# Designing a minibinder against MsrB

The target is bacterial peptide methionine sulfoxide reductase MsrB, an enzyme that repairs oxidized methionine. The site consists mostly of loops, with a few strand residues, and mixes aromatic, polar and charged side chains.

Target sequence: MEKINKTDAEWREQLSPEAYRVTRQHGTERPFTNDNFPKADGTFLCVACGQPLFESDTKFESGSGWPSFYAPLAEEAVGETVDRSHGMTRTEVHCNRCAAHLGHVFPDGPKPTGLRYCINGAALTFEPEQG

Starting binder, a helical protein of 77 residues: SLMEIVEEVYRIQEKQARKRGIRDEKIFRKMREGRRKGAKRFGRLWLINEVEQFADYLPAKDLIREKLREAREVLRQ

Modelled complex:
Amino acid sequence: MEKINKTDAEWREQLSPEAYRVTRQHGTERPFTNDNFPKADGTFLCVACGQPLFESDTKFESGSGWPSFYAPLAEEAVGETVDRSHGMTRTEVHCNRCAAHLGHVFPDGPKPTGLRYCINGAALTFEPEQG
Amino acid sequence: SLMEIVEEVYRIQEKQARKRGIRDEKIFRKMREGRRKGAKRFGRLWLINEVEQFADYLPAKDLIREKLREAREVLRQ
Repeated sequence: MEKINKTDAEWREQLSPEAYRVTRQHGTERPFTNDNFPKADGTFLCVACGQPLFESDTKFESGSGWPSFYAPLAEEAVGETVDRSHGMTRTEVHCNRCAAHLGHVFPDGPKPTGLRYCINGAALTFEPEQG
Repeated sequence: SLMEIVEEVYRIQEKQARKRGIRDEKIFRKMREGRRKGAKRFGRLWLINEVEQFADYLPAKDLIREKLREAREVLRQ
């Protein structure tokens, strides 16, 4: 996968303040704020670089107040880093193309994967399926 | 019990939020309801992880971290 590098100034110009804070500064959005995506079939893309990250059919209601998915679109779409911030140990998830911070993955999700990708909605855009 | 530990963390987090001027009671109500439903559907591990995820939004004090450590230990028993 070909990586994307941009300067901090370029990202600031391209991204809304909230998207920049989340994806470049590892911010976490307020719960129940950015999970208002259409209930249609489609693809969730990285807000920063446009890479496809999740399909709508892997999205589920978790009760958490953040968008939740049980699998990425492809293994190489996302990367993972051990996150020990705030005295906790979790697995951070980021866009593998541009390193945009997305959220975290937990082993507490539904079948078939048992995983829950808990993603900041401000890090995503939605591309509806044509039809 | 595990639920008692988690409920105490909820009270601390909501108190911290109100002290910082976050007064959207609808959000706190939605969080409590979502946590109740999610715990029923996905179990106690999910609940602990969700409470930790809220700490990203509003970082926890050392006490919250200690309470969550207690909760995980109870879960292992």

Every structure and outcome here comes from computation, and none from measurement. Each candidate makes changes to the incumbent, the best binder design so far, and they carry forward only if it becomes the new incumbent.

1. What does Leu45Tyr/Glu50Phe/Glu52Pro/Arg65Tyr do? The original residues touch target Asp108, Ser64, Met88 and His86, respectively. Result: the candidate is a far poorer predicted binder, with no reliable placement on the target. Proline may disrupt helix 3, but its effect is not isolated.

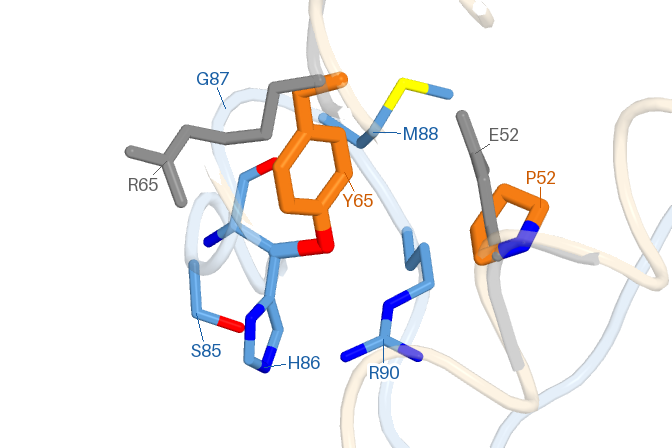
Arg65Tyr and Glu52Pro, with old side chains in gray and new ones in orange, near target His86, Met88 and Arg90 in blue. In every panel, a dashed line is a polar contact in that particular model; some don't hold up in repeat predictions, and the text doesn't count them.

2. How does Trp46Lys/Glu52Asp fare? Binder Trp46 lies against target Gly63, Ser64, Asp108 and Arg116, and Glu52 against target Met88. Result: the modelled interface deteriorates sharply, leaving the pose uncertain. A slender lysine probably cannot replace the broad ring, though the shorter aspartate may contribute.

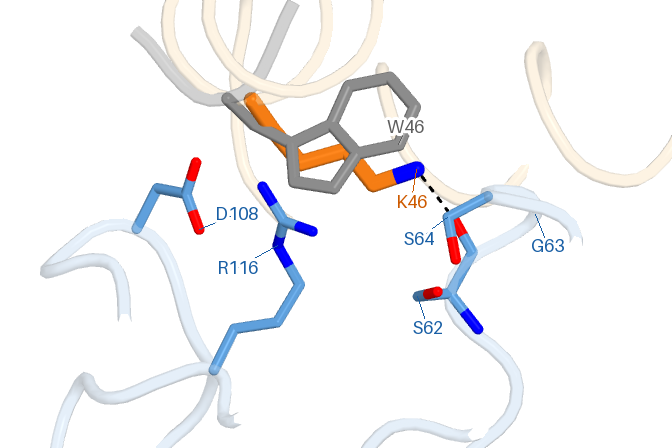
Trp46Lys beside target Gly63, Ser64, Asp108 and Arg116.

3. What about Lys30Met/Ala55Met? Lys30, in binder helix 2, rests on target Phe32, while Ala55, in helix 3, grazes target Met88. Result: the pair is predicted to impair binding severely. No dependable complex emerges; perhaps position 55 has little room.

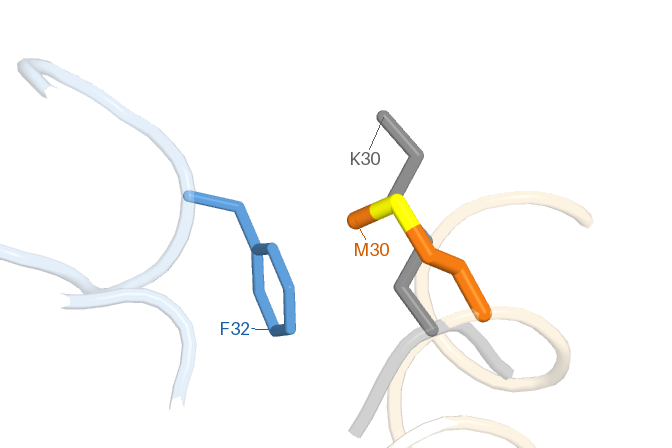
Lys30Met, overlaid on the incumbent's pose, beside target Phe32.

4. What follows from Asn49Phe/Ala55Ile? Binder Asn49 touches target Phe106 and hydrogen-bonds to target Asp108; the alanine brushes target Met88. Result: this is predicted to be very harmful, and the binder's position is unresolved. Either the lost polar group or the added bulk could be responsible.

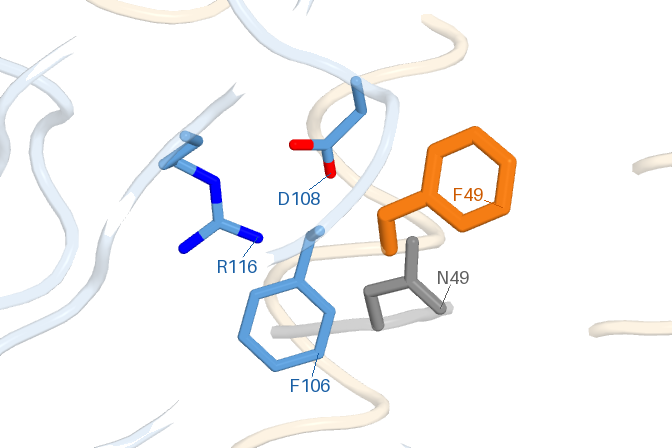
Asn49Phe near target Phe106, Asp108 and Arg116.

5. How does Trp46His/Asp56Ile compare? The tryptophan reaches from target Ser64 to Asp108, while binder Asp56 touches target Thr28 and forms a salt bridge with target Arg90. Result: it is a much poorer predicted binder, without a trustworthy pose. Isoleucine cannot pair with arginine and histidine covers less surface, and either may matter.

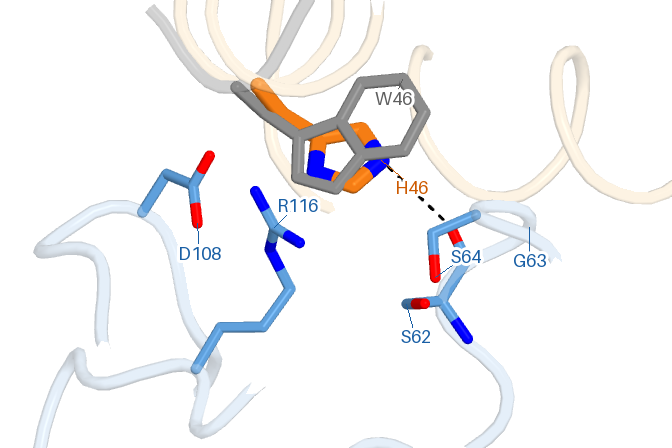
Trp46His near target Ser64, Asp108 and Arg116.

6. What happens with Trp46His/Asn49Tyr, which replaces two partners of target Asp108? Result: the pair is predicted to be harmless but no advance, so the incumbent stays. Binder His46 hydrogen-bonds to that aspartate, and Tyr49 lies along target Phe106, Pro107 and Asp108. These contacts may offset the loss of tryptophan.

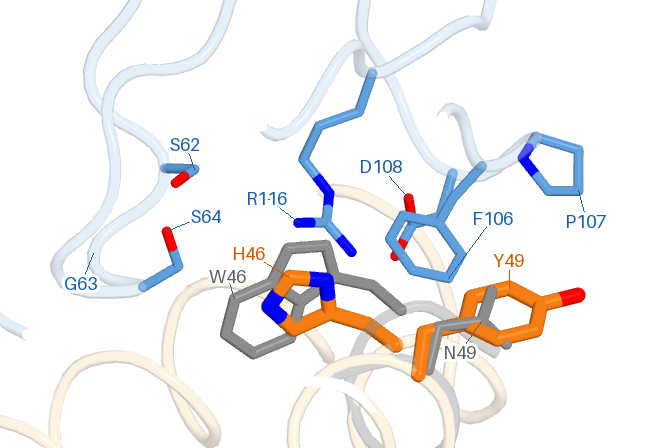
Trp46His/Asn49Tyr with target Phe106, Pro107 and Asp108.

7. What does Glu50Gln/Gln53Glu/Asp56Ser/Lys61Glu bring? Binder Glu50 touches target Ser64, and Gln53 meets target Trp66 and Cys118. Both Gln53 and Asp56 engage target Arg90, while Lys61 in helix 4 has no lasting contact. Result: the modelled interface improves greatly, and this becomes the incumbent. Gln50 hydrogen-bonds to the target's Ser64 backbone, Glu53 forms a salt bridge with target Arg116, and Ser56 hydrogen-bonds to target Arg90. Negative charge seems better placed at 53 than on either side.

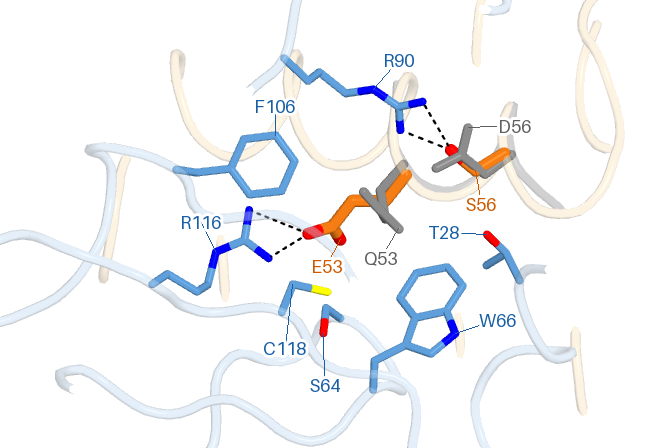
Gln53Glu and Asp56Ser among target Thr28, Trp66, Arg90 and Arg116.

8. How does Met31Tyr/Asn49Arg/Glu53Ile/Tyr57Ser fare? In order, the old residues contact target Phe32, Asp108, Arg116 and the loop from Thr28 to Pro31. Result: predicted binding is much weaker, with no settled placement. Losing both an acid and a loop-covering ring plausibly contributes.

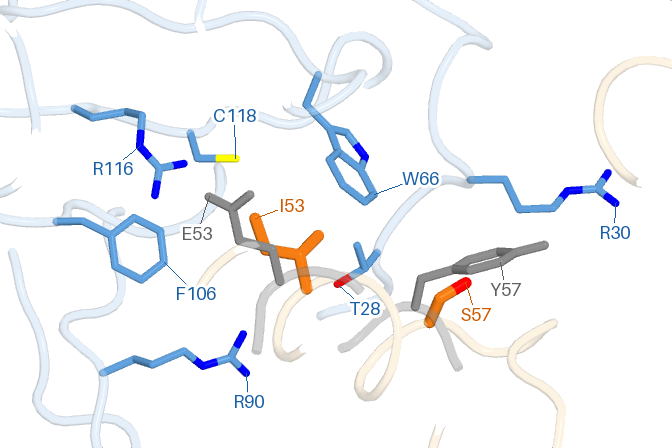
Glu53Ile and Tyr57Ser near target Arg30, Trp66 and Arg116.

9. What about Phe42Tyr/Trp46Asn/Glu52Leu/Phe54Tyr? The replaced residues lean on target Phe60, Ser64, Met88 and Pro31, respectively, among others. Result: the set is predicted to be highly harmful. The pose is too uncertain to interpret, though shrinking the tryptophan is a reasonable suspect.

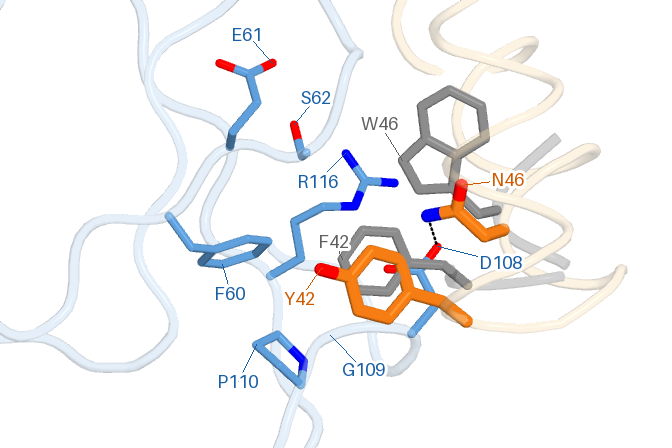
Phe42Tyr and Trp46Asn beside target Phe60, Ser62, Asp108 and Pro110.

10. What comes of Ile22Pro/Glu52Leu/Glu53Trp/Ala55Asn? Binder loop residue Ile22 skims target Arg30, Glu52 and Ala55 touch target Met88, and Glu53 pairs with target Arg116. Result: the modelled interface deteriorates badly, and no credible arrangement remains. Tryptophan may be too bulky at 53, but any of the changes could contribute.

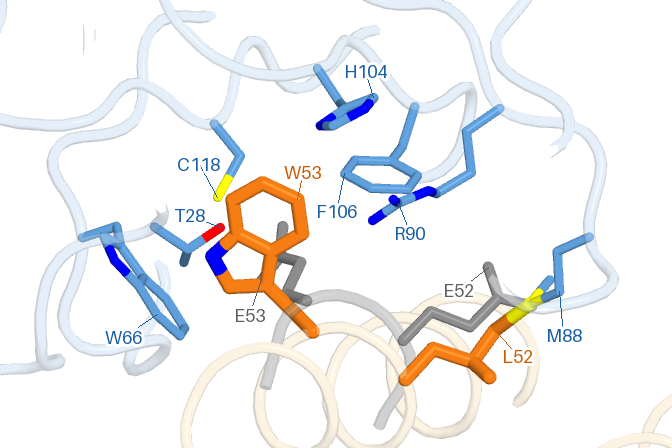
Glu53Trp and Glu52Leu near target Trp66, Met88 and Arg90.

11. What if Gln50Glu/Ser56Asp restores two original acids? The neutral residues hydrogen-bond to target Ser64 and Arg90. Result: this is predicted to impair binding greatly. Binder Asp56 regains its salt bridge and hydrogen-bonds to target His86, yet Glu50 loses the backbone bond. That loss, or repulsion among crowded helix 3 acids, may outweigh the gains.

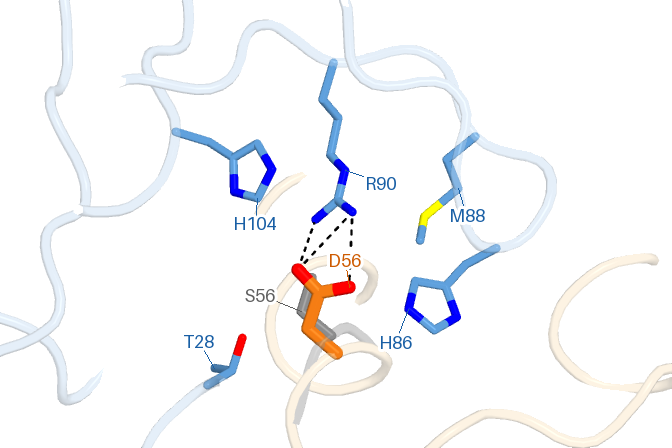
Ser56Asp with target Thr28, His86 and Arg90.

12. How does Met31Ile/Pro59Glu compare? Binder Met31 rests on target Phe32, and Pro59, in the loop after helix 3, on target His86. Result: it is a far better predicted binder and takes over as incumbent. Ile31 keeps the ring contact, Glu59 just reaches target Arg21, and binder Glu61 now meets target His86 and Met88. The loop may have relaxed, but the contacts do not clearly explain so large a gain.

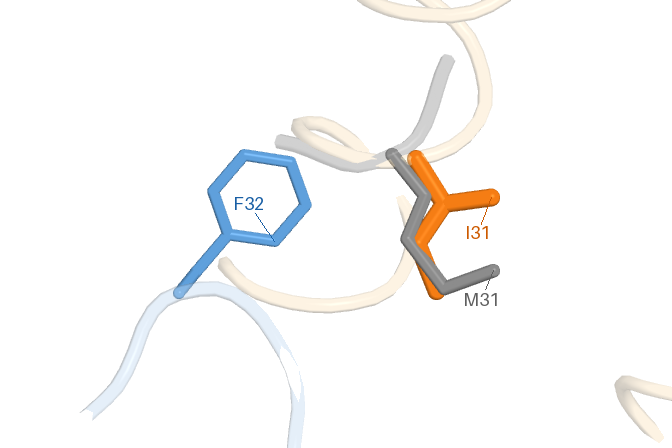
Met31Ile beside target Phe32.

13. What does Phe54Tyr/Tyr57Thr do? Binder Phe54 touches target Pro31, while Tyr57 covers target Thr28 through Pro31. Result: the modelled interface deteriorates markedly. Tyr54 retains its contact, but Thr57 reaches only target Thr28, suggesting that lost loop coverage is the cost.

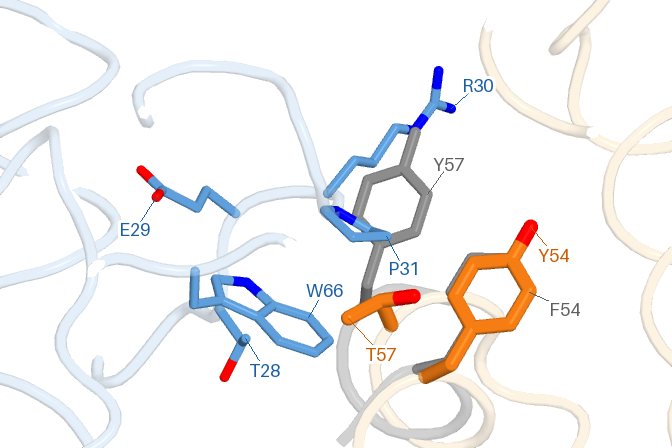
Phe54Tyr/Tyr57Thr along target Thr28, Glu29, Arg30 and Pro31.

14. What happens with Asn49Ser/Glu53Arg? Binder Asn49 hydrogen-bonds to target Asp108; Glu53 now lies against target Trp66 and Phe106, bonding to target Arg90 and His104. Result: predicted binding is about level, and the incumbent stays. Ser49 preserves the asparagine's contacts, Arg53 hydrogen-bonds to target Thr28, His104 and the Cys118 backbone, and binder Glu61 pairs with target Arg90. Position 53 apparently accepts either charge here.

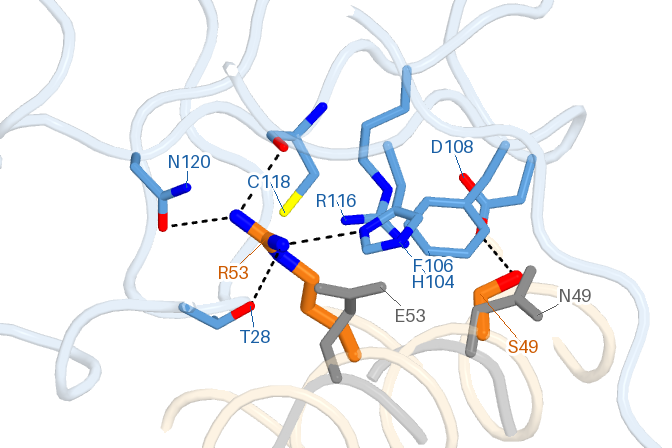
Asn49Ser/Glu53Arg among target Thr28, His104, Asp108 and Cys118.

15. And Ile22Leu/Gln50Ser/Glu53Arg/Tyr57Leu? Binder Ile22 grazes target Arg30, Gln50 bonds to target Ser64, Glu53 pairs with target Arg90, and Tyr57 covers the target's Thr28 loop. Result: this is a much poorer predicted binder, with no reliable pose. Since Arg53 is tolerated in candidate 14, suspicion falls on the other changes.

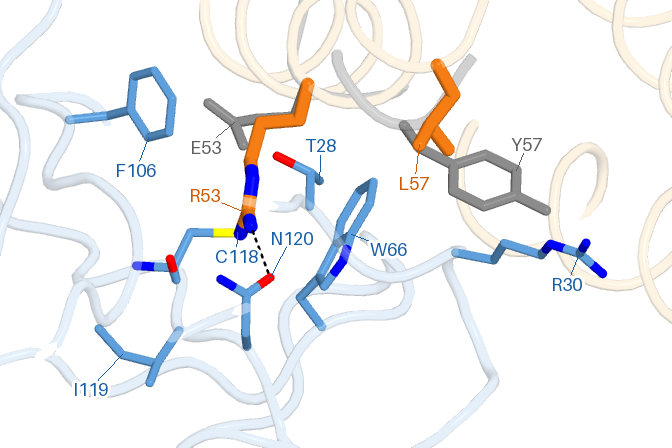
Glu53Arg and Tyr57Leu near target Thr28, Arg30, Trp66 and Cys118.

16. How does Glu52Tyr/Glu53Leu fare? Binder Glu52 touches target Met88 and Arg90, and Glu53 bonds to target Arg90 and His104. Result: the pair is predicted to impair binding. Tyr52 adds a hydrogen bond to the target's Ser85 backbone, while Leu53 fits against target Trp66, His104 and Cys118 without polar bonds. Packing alone may be insufficient at 53.

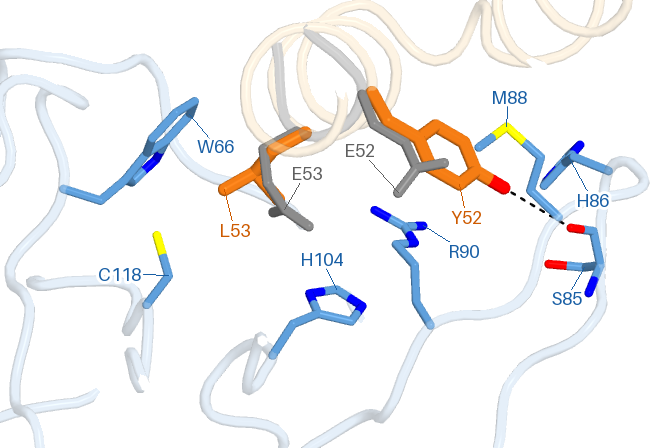
Glu52Tyr/Glu53Leu with target Trp66, Ser85, Arg90 and His104.

17. What about Ile27Met/Ile31Val in helix 2? Binder Ile27 only brushes target Arg30 and Pro31, and Ile31 touches target Phe32. Result: the modelled interface improves, making this the incumbent. Met27 settles onto both loop residues, Val31 keeps the ring contact, and binder Asp62 gains a hydrogen bond to target His86. Methionine's reach may help, though neither change is tested alone.

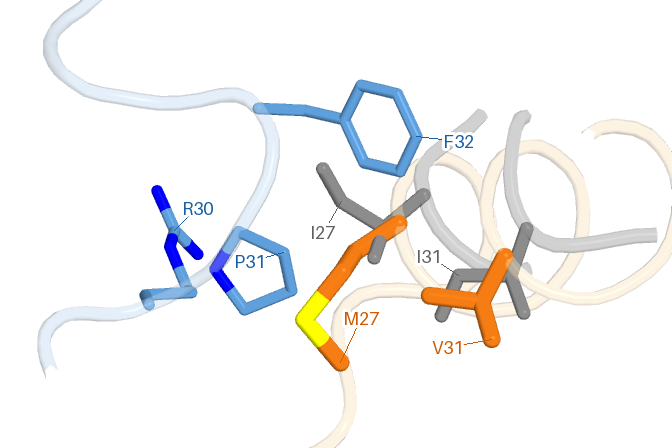
Ile27Met/Ile31Val beside target Arg30, Pro31 and Phe32.

18. What does Asn49Phe/Arg72Phe do? Binder Asn49 hydrogen-bonds to target Asp108, and Arg72, in helix 4, to the target's Gly87 backbone. Result: the pair is predicted to be harmless, without displacing the incumbent. Phe49 lies on target Phe106, Pro107 and Asp108, while Phe72 makes no steady contact. This hints that Ala55Ile is the problem in candidate 4, although the backgrounds differ.

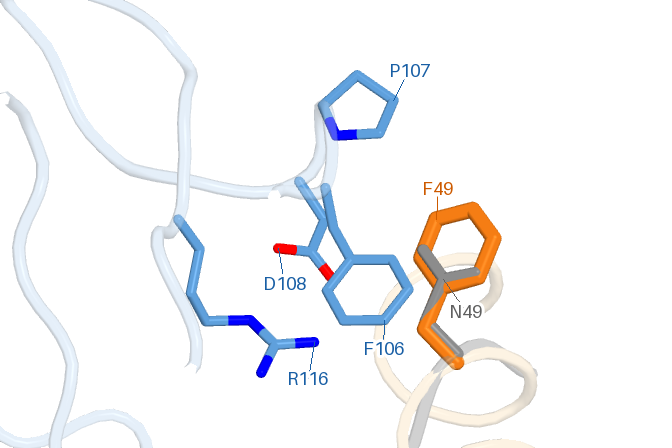
Asn49Phe with target Phe106, Pro107 and Asp108.

The best design overall is candidate 17, a far better predicted binder than the start, with a confidently modelled interface. It carries Ile27Met/Met31Val/Glu50Gln/Gln53Glu/Asp56Ser/Pro59Glu/Lys61Glu.

Final sequence: SLMEIVEEVYRIQEKQARKRGIRDEKMFRKVREGRRKGAKRFGRLWLINQVEEFASYLEAEDLIREKLREAREVLRQ

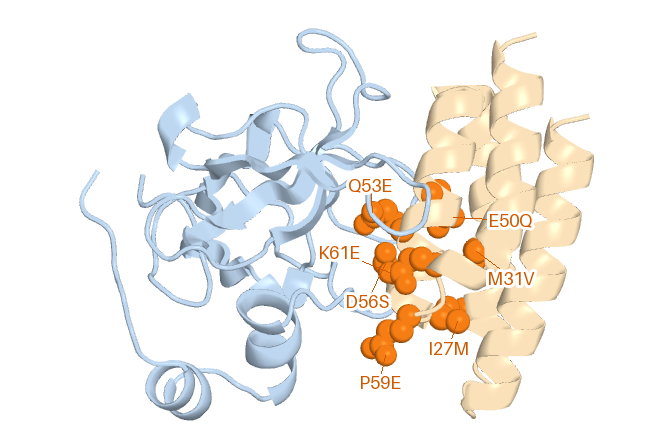
The final complex, with the target pale blue, the binder pale orange and side chains that differ from the start as orange spheres.

The predictions favor an interface carried by binder helix 3, with aromatic rings at 46, against target Ser64 and Asp108, and at 57, over target Thr28 through Pro31. Between them, position 53 suits a long polar side chain, flanked by neutral hydrogen-bonding residues at 50 and 56. Position 49 appears to accept small polar or aromatic residues.

Around this core, the favored design sets hydrophobic residues at 27 and 31 against target Arg30 through Phe32, and Phe42 against target Phe60. Its Glu59 forms a salt bridge with target Arg21, and its acids at 61 and 62 meet target His86.

The predictions disfavor restoring acids at both 50 and 56. More tentatively, because these changes always come with others, they argue against removing the rings at 46 or 57, placing hydrophobic residues at 53, enlarging Ala55, or putting proline within helix 3.